User: The target is an integrase from Pseudonocardiaceae, possibly a single domain of it.

Target sequence: MTQPQRDRLAEQQAQLLRALLADGPPPPGFDPRRLDVEATALRSKRRRVVAMIQPDVCTDLEDRFVPLFAEYARAHPRTVGSRAREDAAGFVEWLRENGHLPRVKWWRRRATKSR

Starting minibinder: SELELLEYLLDFIEKGIPLFYDEYDDDIDDTLIIFLKFAELFLEEFSKSDKAKEYIERLKKAVNNKEAFEKAIKEIKEEIEKES

The two are predicted to dock like this:
């Protein structure tokens, strides 16, 4: 492969990944409706995996879990090689930074008092 | 050259597998079909190889089973290395 061919391949692969993982436009030659169906399925799978790894967070958020996870996922697209446990930890951290979960510090005060 | 392109595309597909599986999800064919279609379109633009198309068709037949798909990728990579 020539260097221009490698550069074009890398660009189109990145465009496909953005279309599937980060709401990017579809690369040339792909049906946008089919990519949207698959991107939607991938988002649903990502959410289900995070709920499996962090079930207490899902329970605490109740009806807010789905929309908050959608907001988090949109701002933090998965990348090739990322791991699901790191993603789940990132979601929890994002929730705390945005005021959707209590800070760990007040949890520590309650734990020491009640024992 | 064309086999080098195919090998590069296979590496991309293989690295994507963990993104699209949960631990026991054997139904990955929708995701892999999109990636294989990307590889086909890319090869048609840069390669025009009947050999590369045959490899892609083997992968399509295995998309319904993760272990069979990973085995097919490994076998194709070995065949490519033998020819290079």
């Amino acid at each position: 492969m020539t260097q221009p061919q490698r550069d074009r391949l890398a660009e189109q692969q990145a465009q496909l990944l953005r279309a599937l993982l980060a709401d990017g436009p579809p690369p040339p030659g792909f049906d946008p409706r089919r990519l949207d169906v698959e991107a939607t399925a991938l988002r649903s799978k990502r959410r289900r995996v995070v709920a499996m790894i962090q079930p207490d967070v899902c329970t605490d958020l109740e009806d807010r879990f789905v929309p908050l996870f959608a907001e988090y996922a949109r701002a933090h697209p998965r990348t090739v090689g990322s791991r699901a446990r790191e993603d789940a930890a990132g979601f929890v951290e994002w929730l705390r930074e945005n005021g959707h979960l209590p800070r760990v510090k007040w949890w520590r005060r309650r734990a020491t008092k009640s024992r | 050259s064309e086999l080098e392109l195919l090998e590069y595309l296979l590496d991309f597909i293989e690295k994507g597998i963990p993104l699209f599986y949960d631990e026991y999800d054997d139904d990955i064919d929708d995701t892999l079909i999109i990636f294989l279609k990307f590889a086909e379109l890319f090869l048609e633009e840069f390669s025009k190889s009947d050999k590369a198309k045959e490899y892609i068709e083997r992968l399509k037949k295995a998309v319904n089973n993760k272990e069979a798909f990973e085995k097919a990728i490994k076998e194709i990579k070995e065949e490519i290395e033998k020819e290079s």

Model: All structures and binding changes here come from computational predictions for each variant, not from measurements.

User: In the binder, F12 on helix 1 rests against target Q13 and L17, loop residue D25 forms a salt bridge with target K45, and K37 on helix 2 touches target F30. I need a binder at least as good as the start. Does F12M+D25G+K37R clear that bar?

Model: No, its predicted binding falls short. The mutant cannot be placed reliably on the target, so its contacts are unknown. Losing an aromatic ring or a charge pair could matter, but the three mutations cannot be separated here.

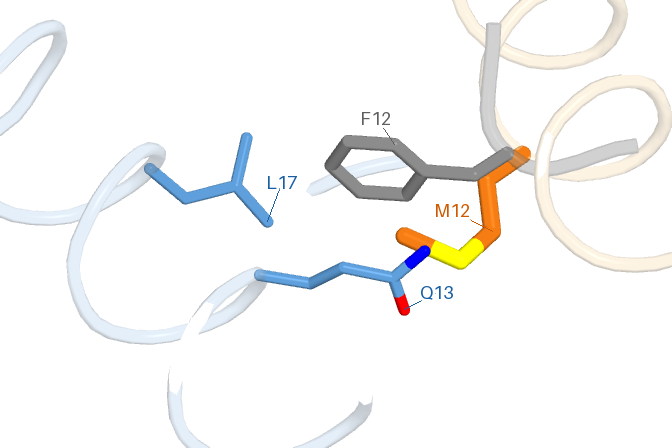
F12M overlaid on the earlier pose near target Q13 and L17, with the old side chain gray, the new one orange and target residues blue. Dashes in these pictures mark polar contacts in a single prediction; the text counts only contacts that most of the models share.

User: Binder I34, on helix 2, nestles among target L20, F30, L35 and E38. How does I34Y compare with the parent sequence, meaning the best design so far?

Model: It is predicted to bind worse, and no dependable pose emerges. Tyrosine may be too bulky or too polar for this largely hydrophobic spot.

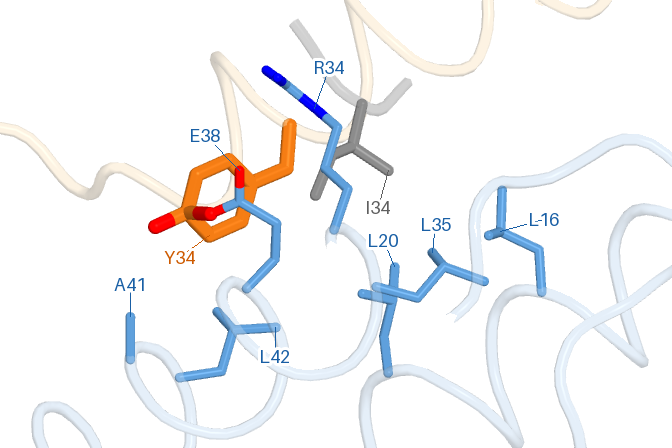
I34Y with target L16, L20, R34, L35, E38, A41 and L42.

User: Is binding preserved, improved or reduced when F12L replaces the binder ring lying against target Q13 and L17?

Model: Reduced, in the prediction, with the binder's placement uncertain. Leucine is still hydrophobic, so the size or flat shape of phenylalanine probably matters too.

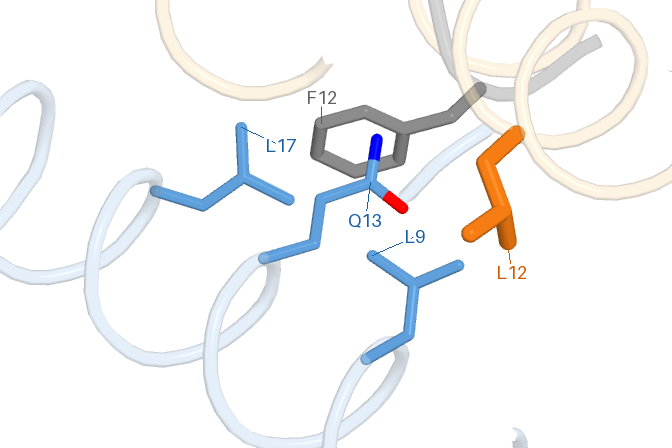
F12L with target L9, Q13 and L17.

User: Up, down or flat: how does F12M alone, at that same contact with target Q13 and L17, affect binding?

Model: Predicted binding goes down, again without a trustworthy pose. This mutation is thus harmful even without D25G and K37R. Flexible methionine, like leucine, seems a poor substitute for the ring.

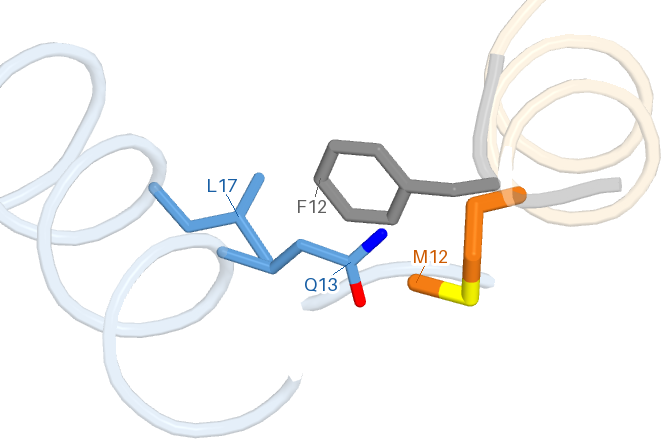
F12M overlaid on the earlier pose, beside target Q13 and L17.

User: Binder I33, on helix 2, only grazes target R34. Does I33W compromise binding?

Model: No, it is predicted to roughly match the parent sequence, which stays unchanged. The tryptophan finds no lasting contact with the target, which suggests that this position lies outside the main interface.

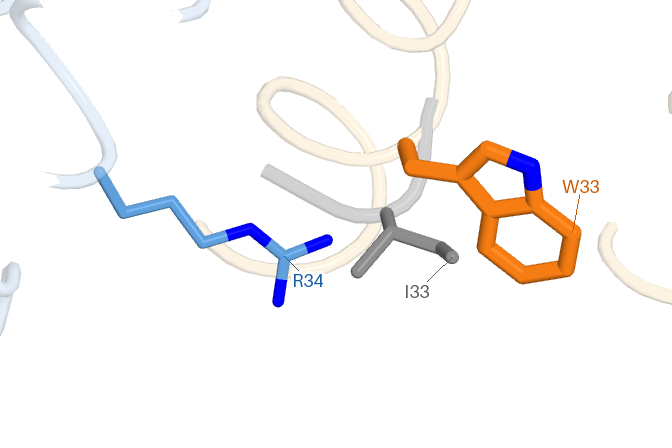
I33W with target R34.

User: D25R reverses the charge of the binder loop residue paired with target K45. Is that a gain or a loss?

Model: Seemingly a loss, by the prediction. There is no reliable pose to inspect, but arginine beside lysine would plausibly turn attraction into repulsion.

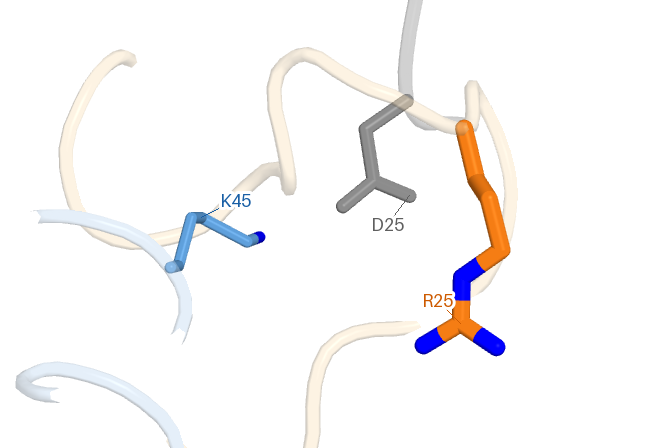
D25R overlaid on the earlier pose, beside target K45.

User: Binder F46, on helix 2, leans on target Q5 and R8. Is F46H at least as good as the parent sequence?

Model: Yes, it surpasses it in predicted binding, and F46H is carried forward. H46 keeps the contact with target R8 and gives up Q5. A smaller, more polar ring may suit these polar surroundings, though the contacts alone do not explain the gain.

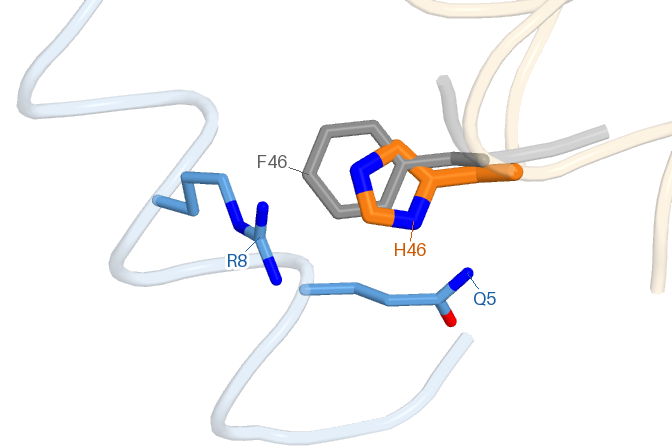
F46H with target Q5 and R8.

User: On binder helix 1, Y8 now touches target M1, R6 and L9, while P18 brushes target R78 and S82. Binder loop residue D22 just reaches target V49 and A84. How does Y8Q+P18E+D22N compare with the parent sequence?

Model: It is predicted to bind better and becomes the parent sequence. Q8 touches target L9, E18 meets target V80, and N22 settles against target V49. Binder L19 also gains target L17, and binder F20 gains target L20 and L21, while binder L9 loses target L9. Removing the proline may let the end of helix 1 seat its hydrophobic side chains better, but no single mutation can take the credit.

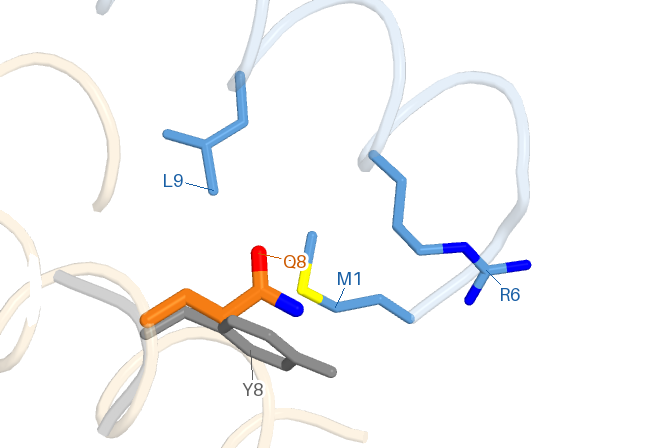
Y8Q with target M1, R6 and L9.

User: Binder K15, on helix 1, touches target V80. On helix 2, I34 contacts target L16, F30, L35 and E38, and F38 sits among target L9, Q12, Q13, L16 and F30. Does K15E+I34M+F38L preserve, improve or reduce binding?

Model: It greatly reduces predicted binding. E15 hardly reaches target V80, M34 trades target L16 and F30 for R34, and L38 loses target L9. Binder E4 also loses its hydrogen bond to target M1, and binder F20 leaves target L20. Looser hydrophobic packing is a likely cause, though each mutation's share is unknown.

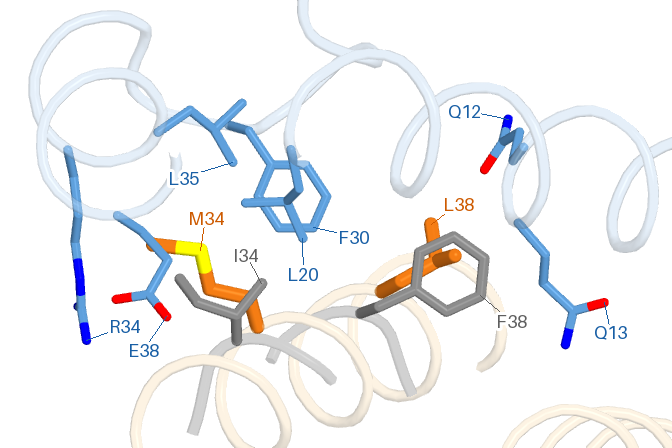
I34M+F38L with target Q12, Q13, L20, F30, R34, L35 and E38.

User: On binder helix 1, E4 hydrogen-bonds to the backbone of target M1 and forms a salt bridge with target R6, while L5 rests on that same M1. Binder loop residue E23 skims target R85. Does E4L+L5Y+E23W send binding up, down or leave it flat?

Model: Down, as modelled. L4 still touches target M1, Y5 reaches target Q5 and L9, and W23 lies against target L21 and R78. Binder Q8 gains hydrogen bonds, but binder L19 loses target L17 and T79, and binder F20 loses target L20. The new contacts apparently do not make up for these losses and the missing polar bonds of E4.

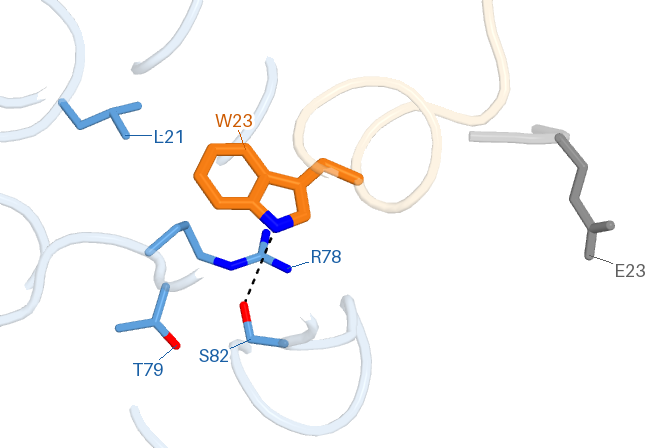
E23W with target L21, R78, T79 and S82, the old binder overlaid on the new pose.

User: Binder loop residue Y24 lies against target V49, I53 and A84 and hydrogen-bonds to target R85. Does Y24F compromise binding?

Model: Yes, it is expected to. F24 loses those partners and touches target M52 instead. Binder D27 loses its backbone hydrogen bond to target K45, although binder D25 gains a salt bridge there. Since only a hydroxyl is removed, its bond to R85 probably holds the ring in place.

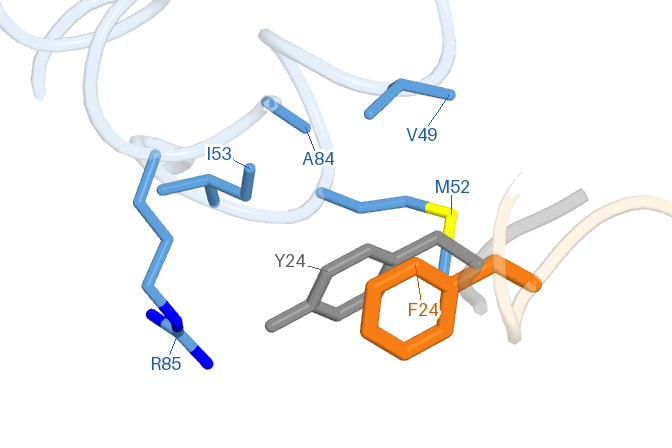
Y24F with target V49, M52, I53, A84 and R85.

User: F38V shrinks the binder's helix 2 residue that contacts target L9, Q12, Q13, L16 and F30. Gain or loss?

Model: A large predicted loss. The binder shifts, putting V38 against target L16, L20, L35 and E38. New hydrogen bonds form to target Q13, but binder E4 loses its bond to target M1, binder L5 leaves M1, and binder K15 leaves target V80. Valine is probably too short to fill the ring's space and hold the binder in register.

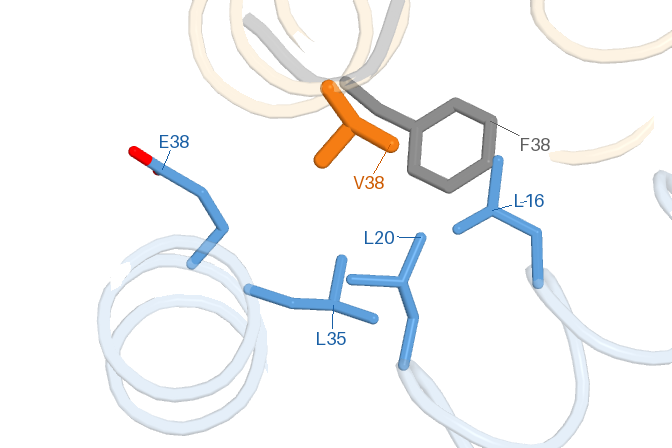
F38V with target L16, L20, L35 and E38, the old binder overlaid on the new pose.

User: Binder F12 now touches target Q13, L16 and L17. On helix 2, L41 covers target G29 and F30, and F42 meets target R8, L9 and Q12. Does F12Y+L41Q+F42V at least equal the parent sequence?

Model: No, its computed binding falls far short, with no credible pose. Two hydrophobic contact residues become more polar and a third shrinks, and any of these changes could be responsible.

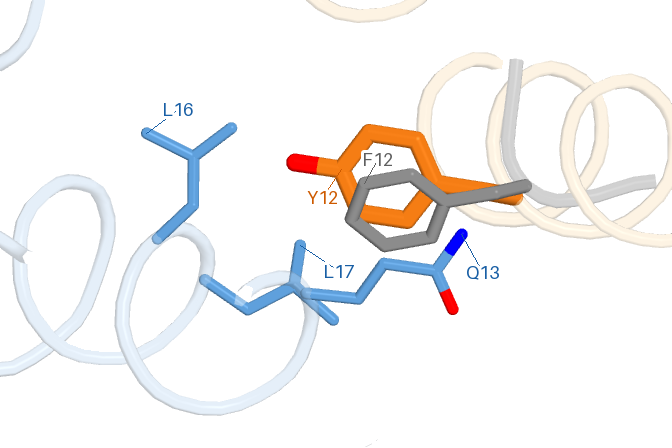
F12Y with target Q13, L16 and L17.

User: Binder E18, near the end of helix 1, rests on target V80. How does E18L compare with the parent sequence?

Model: It is predicted to bind far worse, and its position on the target is unresolved. The V80 contact does not explain this, since leucine should suit a valine neighbor. The glutamate's charge might help near the target's arginine-bearing loop, but that is conjecture.

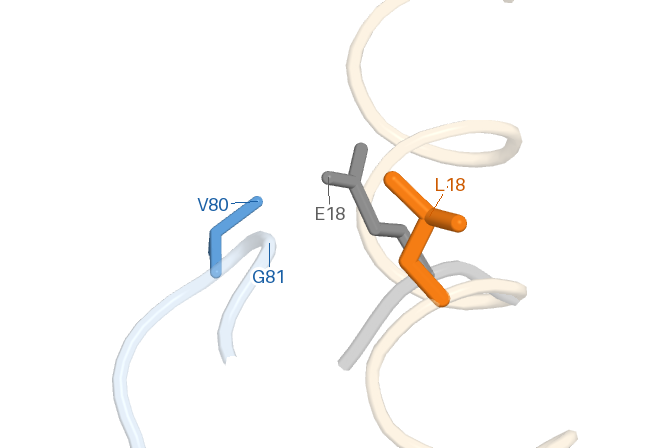
E18L with target V80 and G81.

User: Binder E2, at the start of helix 1, has no consistent target contact. Is binding preserved, improved or reduced by E2D?

Model: Improved, according to the prediction, so E2D joins the parent sequence. D2 makes no stable contact either, but distant binder E23 gains a salt bridge with target R83. Any effect is presumably indirect, and the contacts do not show how it arises.

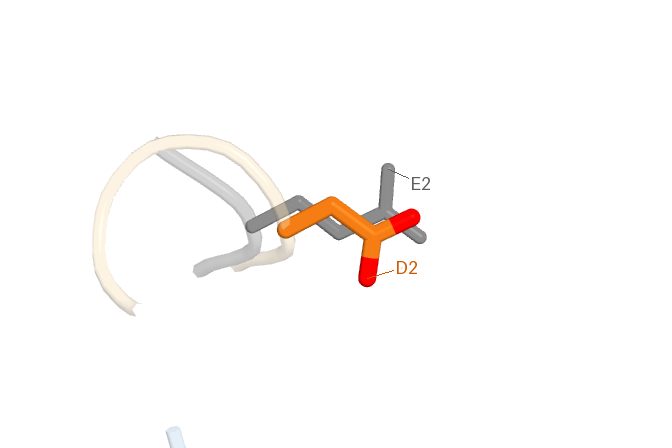
E2D, with no target residue close enough to be drawn.

User: Binder Y24 contacts target V49, I53, A84 and R85. Binder F38 and F42 share target L9 and Q12, with F38 also reaching Q13, L16 and F30, and F42 reaching R8. Up, down or flat for Y24F+F38L+F42L?

Model: Down, in the prediction. F24 touches target V49, M52 and I53 but lacks the hydrogen bond to R85. L38 makes only glancing contacts, while L42 lies against target L9, Q12, L16 and F30. Y24F is already unfavorable alone, so the part played by the two leucines is uncertain.

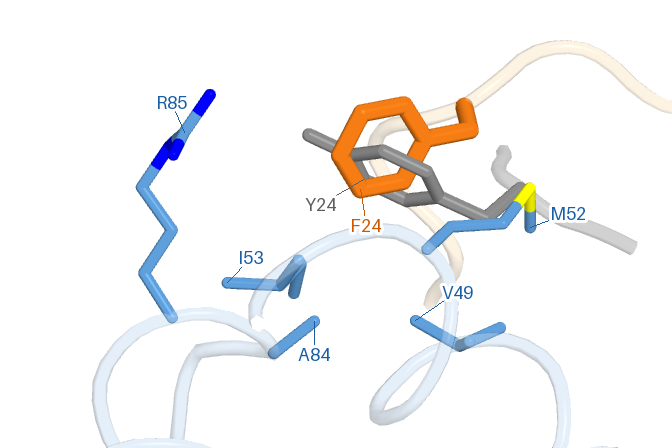
Y24F with target V49, M52, I53, A84 and R85.

User: At the binder's N-terminus, S1 grazes target M1. On helix 1, L5 rests on that M1, and F12 on target Q13, L16 and L17. Does S1T+L5V+F12I compromise binding?

Model: Yes, predicted binding drops sharply. T1 and V5 keep similar contacts, but I12 retains only target Q13. Binder E4 loses its salt bridge with target R6, binder E18 leaves target V80, and binder L19 leaves target L17. F12I is a plausible culprit given the other mutants at that position, though it is not isolated here.

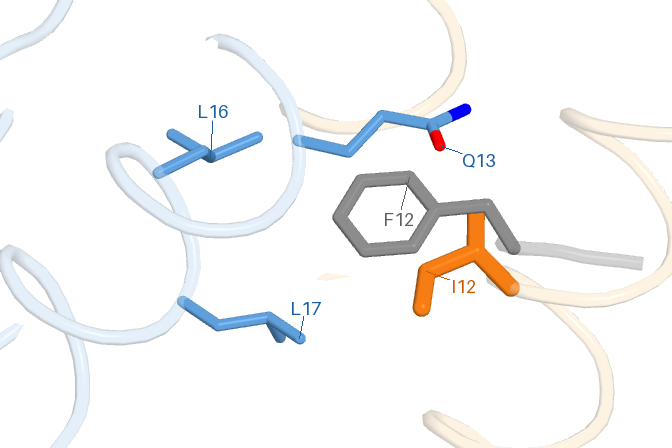
F12I with target Q13, L16 and L17.

User: Which design is best overall?

Model: The one carrying E2D+Y8Q+P18E+D22N+F46H. It is predicted to bind far better than the start, with a confidently modelled interface.

Final sequence: SDLELLEQLLDFIEKGIELFYNEYDDDIDDTLIIFLKFAELFLEEHSKSDKAKEYIERLKKAVNNKEAFEKAIKEIKEEIEKES

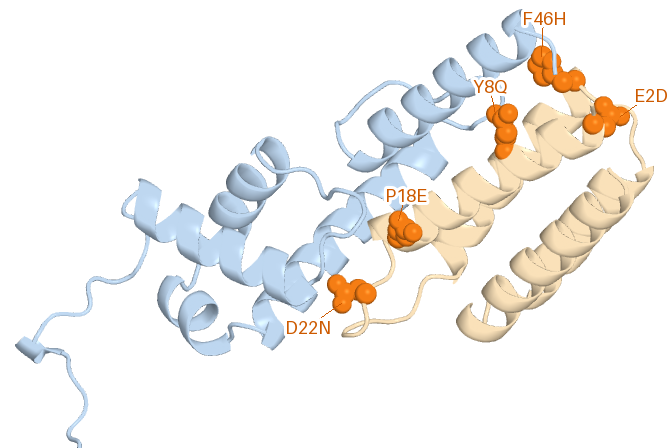
The whole final complex, with the target pale blue, the binder pale orange and side chains that differ from the start as orange spheres.

User: What does this target want from a binder?

Model: The predictions favor a closely fitted hydrophobic face over target L9, L16, L17, L20, F30 and L35. On the binder, that means phenylalanine at 12 and 38 and isoleucine at 34, each supported by single mutations. Binder L19, F20, F35, L41 and F42 extend this face, though their individual needs are untested.

Around it, the predictions favor polar side chains on the binder: tyrosine at 24 to hydrogen-bond with target R85, glutamate at 18 beside target V80, aspartate at 25 near target K45 and R48, and histidine at 46 against target R8. Binder E4, Q8 and N22 are supported only by combined mutations, and D2 is preferred for no evident structural reason.

The changes to avoid are aliphatic replacements for binder F12, valine at 38, tyrosine at 34, leucine at 18, arginine at 25 and loss of the Y24 hydroxyl.